# Shaping a nanobody against a LysR family regulator

The surface this nanobody covers is a patch of helices and adjoining loops, where charged side chains, several of them arginines, lie beside leucine, valine and proline. It belongs to a DNA-binding transcriptional regulator of the LysR family from Pseudomonadota, possibly just one domain of the protein. All structures and outcomes here are computed rather than measured, so every statement about binding is a prediction from a modelled interface.

Target sequence: MKAPVHLNALRAFEASARHGSSSGAAEELNVTAAAVGQLVRTLEEWLGAPLFHRAATGRTRLVATETALRALPDIRAGLDRLGLGLETLKVGGVRATFQ

Starting nanobody: QVQLQESGGGVVGPGGSLRLACAFSGRSFRIYNAAWFRQTPGEERDFVAAIIWKDGSTSYGDFVEGRFTITRDNAKNTVNLQMNFLKPEDTADYYCAAYVEDSSGSASAYWGQGTQVTVSS

Here is the predicted structure of the unmutated complex.
Amino acid sequence: MKAPVHLNALRAFEASARHGSSSGAAEELNVTAAAVGQLVRTLEEWLGAPLFHRAATGRTRLVATETALRALPDIRAGLDRLGLGLETLKVGGVRATFQ
Amino acid sequence: QVQLQESGGGVVGPGGSLRLACAFSGRSFRIYNAAWFRQTPGEERDFVAAIIWKDGSTSYGDFVEGRFTITRDNAKNTVNLQMNFLKPEDTADYYCAAYVEDSSGSASAYWGQGTQVTVSS
């Protein structure tokens, strides 16, 4: 089985689910709302299933599907561990490791 | 750890009303958003209503047609679903779910055990 290939899309998905909107996610991620939407759409096309319920009125709210909610804890944990690794990389030049 | 507990289910006649509640308990948590889903035997869960905790904005499934209202109470850490003009088609198990930041600063999804709503003719 191939590793997941859409890391930026996973970031966009998790932020969209947490904010309940593409615009909230876009502000957090420093990208446009259109870019967030395209990243999520790319992930949905790869999966063959939607991650959010379609709203009848406007696109100001995103509500994760049941499947998306069940997957979010693992996706968030994976993103958090990548962030921890990045923090280690950032402090390597300033902070000494002791024993 | 966060626990969700539903209450308020029961039996009601057509056209009647029920108020469901979902109580959050645990130490040091922040709710991002919460939702109600419903399920009939042998079917997937349907989206009923959702609320974003920070600004209180709401969304509803199409079948709701203005009959239900989701609200939150920040002081009590509860989410409520006021259901009016109930129809036999609304008979289902109703589940609350939420995406929540726990004390570790990470997030997880939590589900209640469900509460049965029966609209009898």

Numbering runs sequentially along each chain, without an antibody scheme. At the start, the binder's CDR1 loop meets target A17 and R18, CDR2 covers target G20, R61 and V63, and CDR3 reaches from target E14 to the helix bearing P73 and R76. Framework residues add contacts, including with target E66 and L69.

## Candidate 1: I51D

What happens when isoleucine 51 in the binder's CDR2 becomes aspartate?

Result: Predicted affinity falls sharply, and the starting design remains the running best. Neither residue touches the target steadily, yet the pose shifts. Hydrogen bonds from binder N33 to the target R18 backbone and from binder S57 to target R61 disappear, as does binder Y99's packing against target E14. A charge so close to the backbone may disturb the loop.

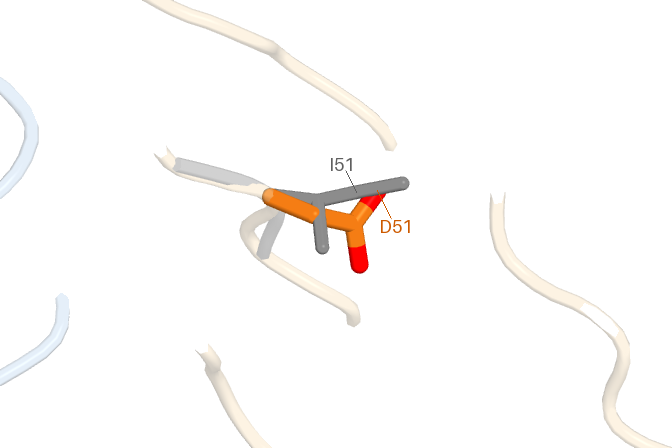
I51D, with the old binder laid onto the new pose, the old side chain gray and the new orange; target residues, blue in close-ups, are too distant to appear here. Dashes in these pictures mark polar contacts in a single prediction; a bond that most other predictions lack is treated as absent in the text.

## Candidate 2: I51E

How does glutamate fare at the same position?

Result: Predicted affinity rises, and I51E is carried forward. E51 has no steady target contact either, so contacts do not explain the gain. Its extra methylene might let the charge reach a more comfortable place than aspartate can.

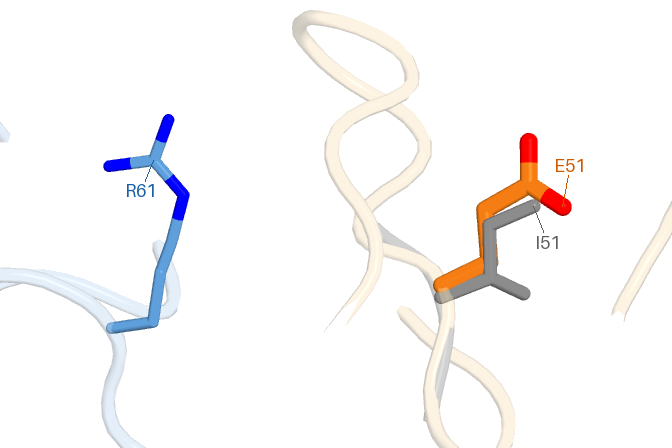
I51E, shown with target R61.

## Candidate 3: A107N

What if alanine 107 in CDR3 becomes asparagine?

Result: The change brings a large fall in predicted affinity and is dropped. A107 rests against target R76, whereas the variant cannot be placed reliably. The larger amide may crowd this spot.

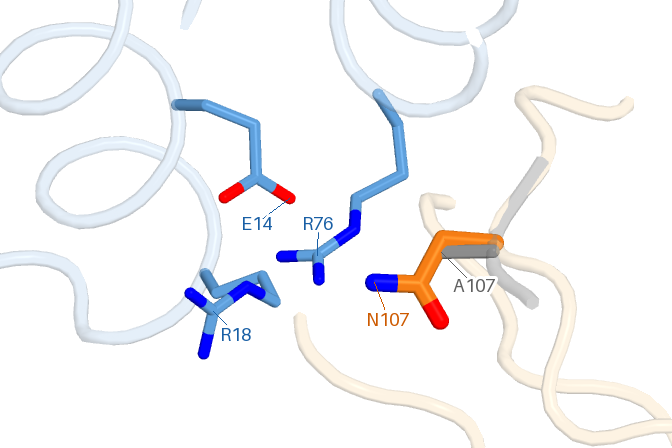
A107N, with target E14, R18 and R76.

## Candidate 4: Y32L

What does leucine do in place of tyrosine 32 in CDR1?

Result: Predicted affinity falls steeply, so tyrosine stays. Y32 lies against target R18, while leucine yields no dependable binding pose. A flat ring plausibly suits arginine's planar end better than a branched side chain does.

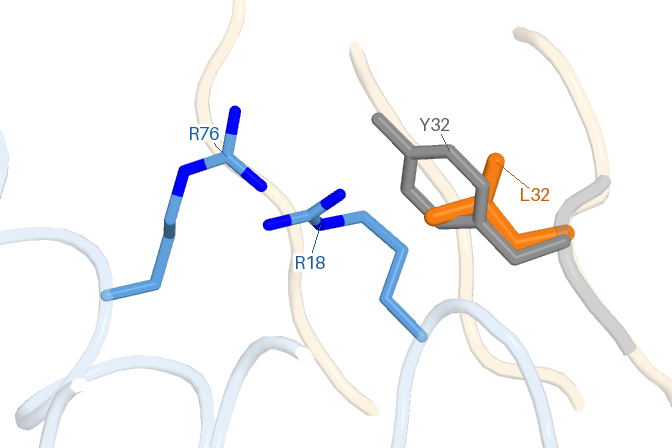
Y32L laid onto the earlier design's pose, with target R18 and R76.

## Candidate 5: G105L

How does the design respond to leucine at glycine 105 in CDR3?

Result: Glycine is kept, because predicted affinity falls a long way. The G105 backbone hydrogen-bonds to target R76, and with leucine the binder's placement becomes uncertain. The loop may need glycine's flexibility or small size to present that backbone.

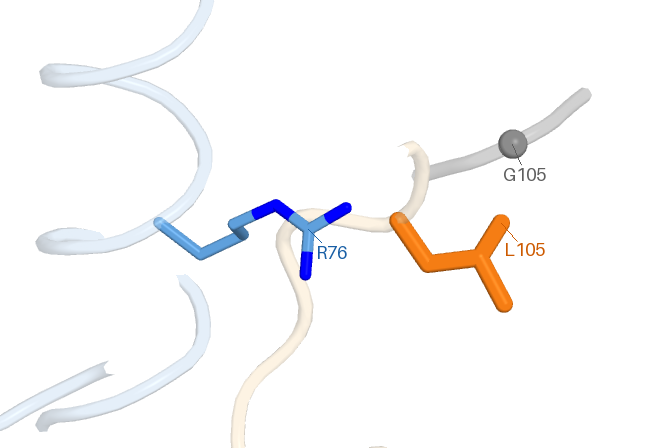
G105L laid onto the earlier design's pose, with target R76.

## Candidate 6: A107S

What about serine at position 107 in CDR3?

Result: Predicted affinity holds about level, and alanine stays. Serine keeps the packing against target R76, and binder Y99 gains contact with target A17. Serine is close to alanine in size, which may be why it is tolerated where asparagine is not.

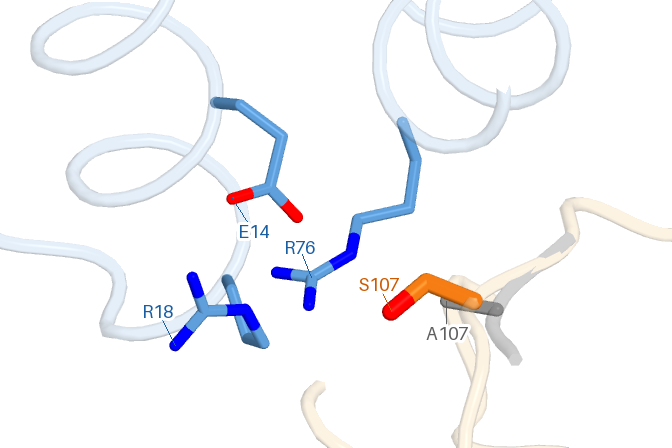
A107S, with target E14, R18 and R76.

## Candidate 7: Y32N

What follows when Y32 in CDR1 becomes asparagine?

Result: Predicted affinity falls sharply, and the change is discarded. The model finds no trustworthy pose. A short polar side chain probably cannot replace the broad surface that tyrosine offers target R18.

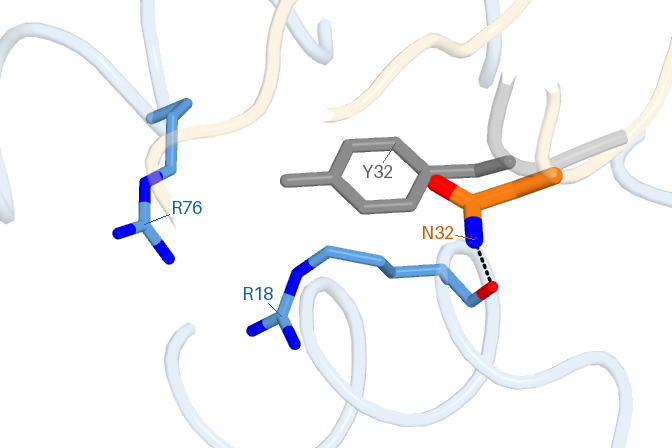
Y32N, with target R18 and R76.

## Candidate 8: D55T

What is the effect of exchanging aspartate 55 in CDR2 for threonine?

Result: Predicted affinity is essentially unchanged, and D55 remains. Aspartate forms a salt bridge with target R61, while threonine makes no lasting contact. The bridge seems to add little, perhaps because pairing the charges barely repays the cost of removing their water.

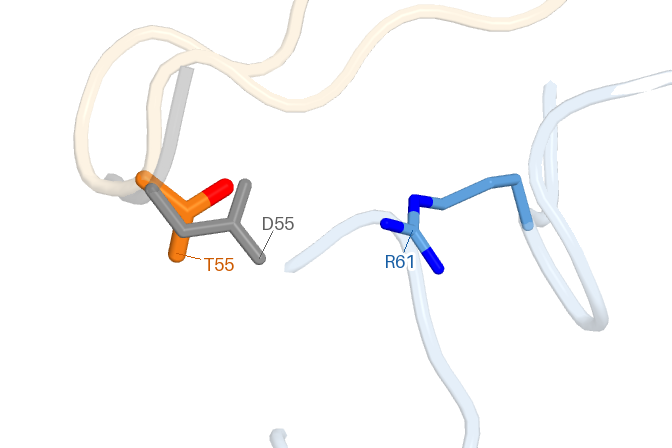
D55T, with target R61.

## Candidate 9: A109T

How does threonine compare with alanine at position 109 in CDR3?

Result: Predicted affinity rises, and A109T joins I51E in the running best. Threonine retains alanine's packing against target L69 and P73 and adds a hydrogen bond to the L69 backbone. Binder I52 also gains contact with target R61. Having both a methyl and a hydroxyl probably suits this nonpolar patch with accessible backbone.

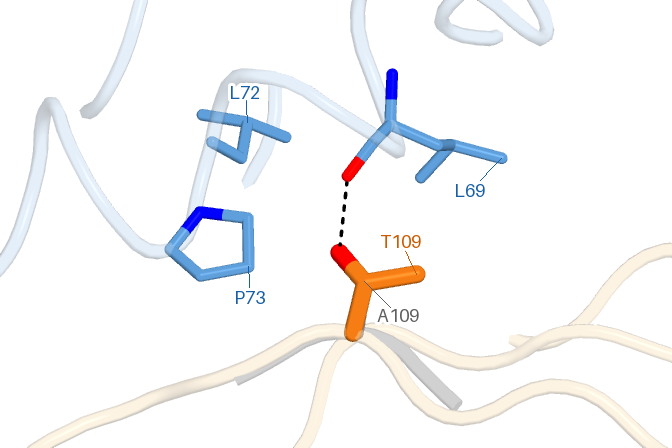
A109T, with target L69, L72 and P73.

## Candidate 10: Y32F

What happens with phenylalanine at position 32 in CDR1?

Result: Little changes in predicted affinity, so the running best keeps tyrosine. F32 still leans on target R18, and binder K54 gains a hydrogen bond to target H19. Together with the leucine and asparagine results, this suggests that the ring matters more than the hydroxyl.

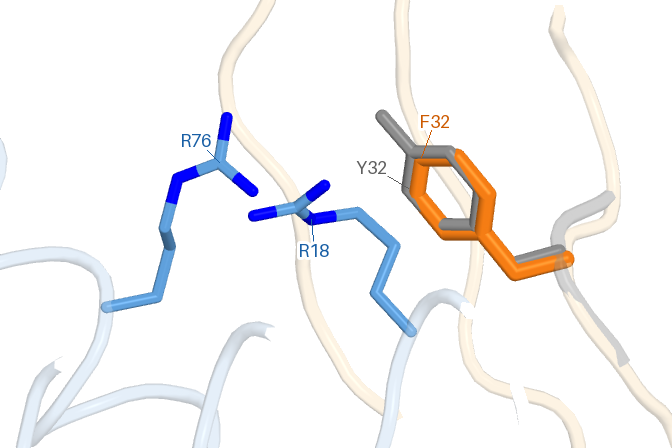
Y32F, with target R18 and R76.

## Candidate 11: Y32N

How does asparagine at position 32 fare now that the binder carries A109T?

Result: Again predicted affinity falls heavily, and Y32 stays. N32 only grazes target R18. Binder Y99 gains contact with target A17, but binder S57 loses its hydrogen bond to target R61 and binder W111 its packing against target R70. Removing the ring appears to loosen distant contacts too.

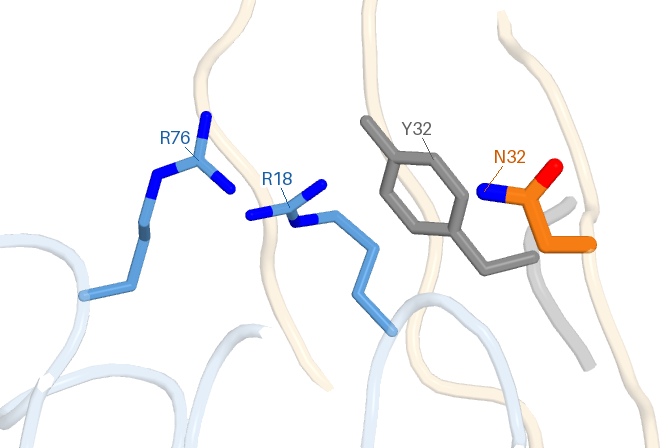
Y32N, shown with target R18 and R76.

## Candidate 12: T109Y

What if T109 in CDR3 becomes tyrosine?

Result: A steep fall in predicted affinity leaves threonine in place. Where T109 packs against target L69 and P73 and bonds to the L69 backbone, the variant has no reliable pose. The ring is probably too bulky for a site that accepts alanine and threonine.

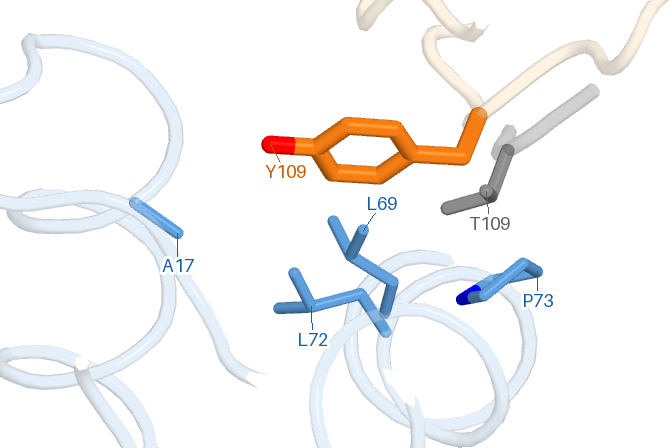
T109Y, with target A17, L69, L72 and P73.

## Candidate 13: S108Y

What does tyrosine do next door, at serine 108?

Result: Predicted affinity falls far below that of the running best, so serine stays. S108 sits against target P73, and the variant cannot be positioned with confidence. Crowding is a plausible cause.

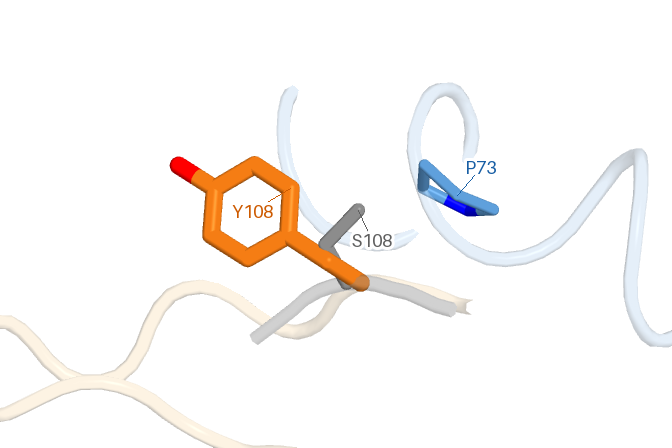
S108Y laid onto the earlier design's pose, with target P73.

## Candidate 14: N33Q

What comes of replacing asparagine 33 in CDR1 with glutamine?

Result: Predicted affinity rises, and N33Q enters the running best. N33 hydrogen-bonds to the backbone of target A17, whereas Q33 also reaches the backbones of target L62 and A64. The longer amide appears to bridge a helix and a loop. Binder I52 and S59 gain packing against target V63, and binder K54 bonds to target H19, although binder Y99 loses its packing against target E14.

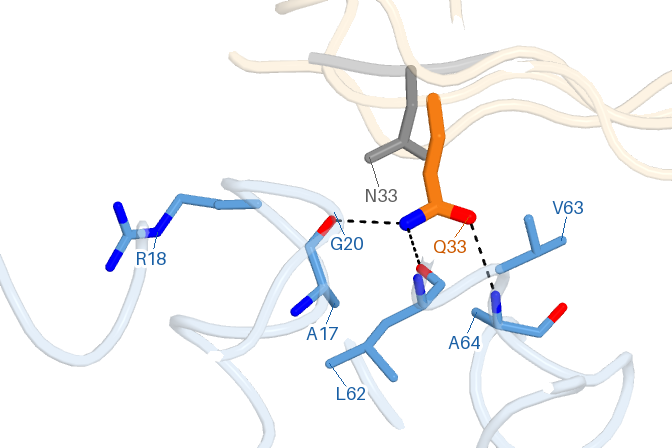
N33Q, with target A17, R18, G20, L62, V63 and A64.

## Candidate 15: A107M

How does methionine fare at position 107 in CDR3?

Result: Predicted affinity falls, and alanine is retained. Methionine touches target R18 as well as R76, but binder I52, Y99 and S108 lose packing against target R61, A17 and P73, respectively. As with asparagine, extra bulk seems to cost more than it gains.

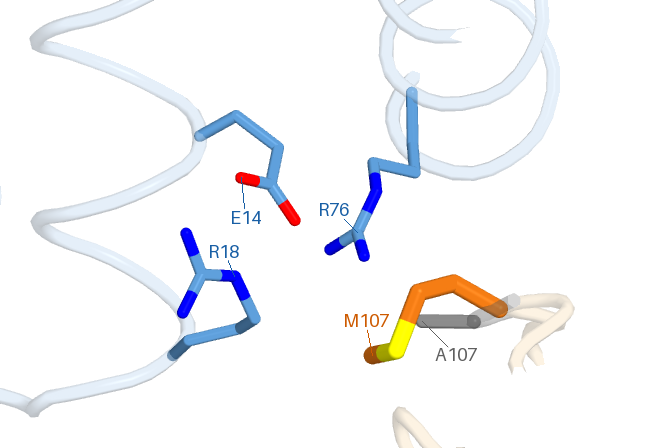
A107M, with target E14, R18 and R76.

## Candidate 16: E101P

What happens when glutamate 101 in CDR3 becomes proline?

Result: With proline, predicted affinity falls, so E101 stays. Glutamate only brushes target R76, and proline has no steady target contact. Binder S108 also loses its packing against target P73, suggesting that proline's restricted backbone reshapes the loop.

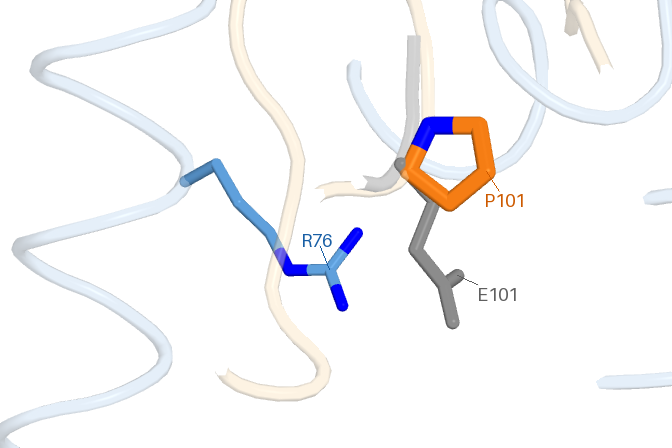
E101P, with target R76.

## The design carrying N33Q, I51E and A109T

The overall best is candidate 14, which combines these three changes. Its predicted affinity is far above the starting design's, and its interface is modelled with confidence.

Final sequence: QVQLQESGGGVVGPGGSLRLACAFSGRSFRIYQAAWFRQTPGEERDFVAAEIWKDGSTSYGDFVEGRFTITRDNAKNTVNLQMNFLKPEDTADYYCAAYVEDSSGSASTYWGQGTQVTVSS

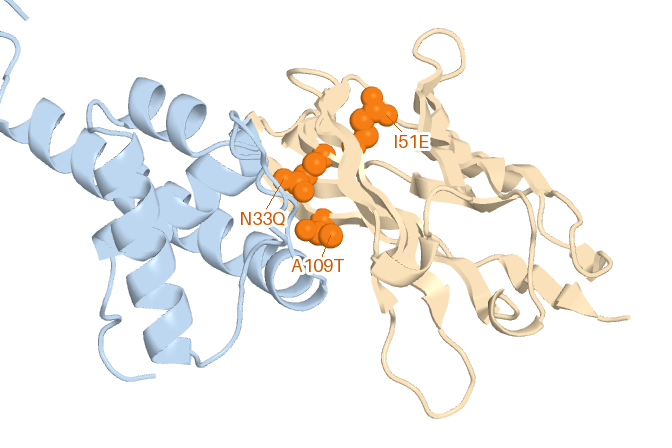
The whole final complex, with the target pale blue, the binder pale orange and the side chains that differ from the start as orange spheres.

## What this target wants from a binder

The predictions favor polar side chains that reach the target's backbone: glutamine at binder position 33 for target A17, L62 and A64, and threonine at 109 for target L69. They also favor an aromatic ring at binder position 32 against target R18, and small CDR3 residues along target P73 and R76: glycine at 105, alanine or serine at 107, and serine at 108. Glutamate is preferred at binder position 51, apparently for indirect reasons, while the salt bridge from binder D55 looks dispensable.

Other modelled contacts remain untested, including binder Y99 with target E14, binder R45 with target E66, and binder F37, F47 and W111 across target V63, E66, L69 and R70.

In the binder, the predictions argue against losing the ring at 32, aspartate at 51, proline at 101, and bulky side chains at 105 or 107 through 109.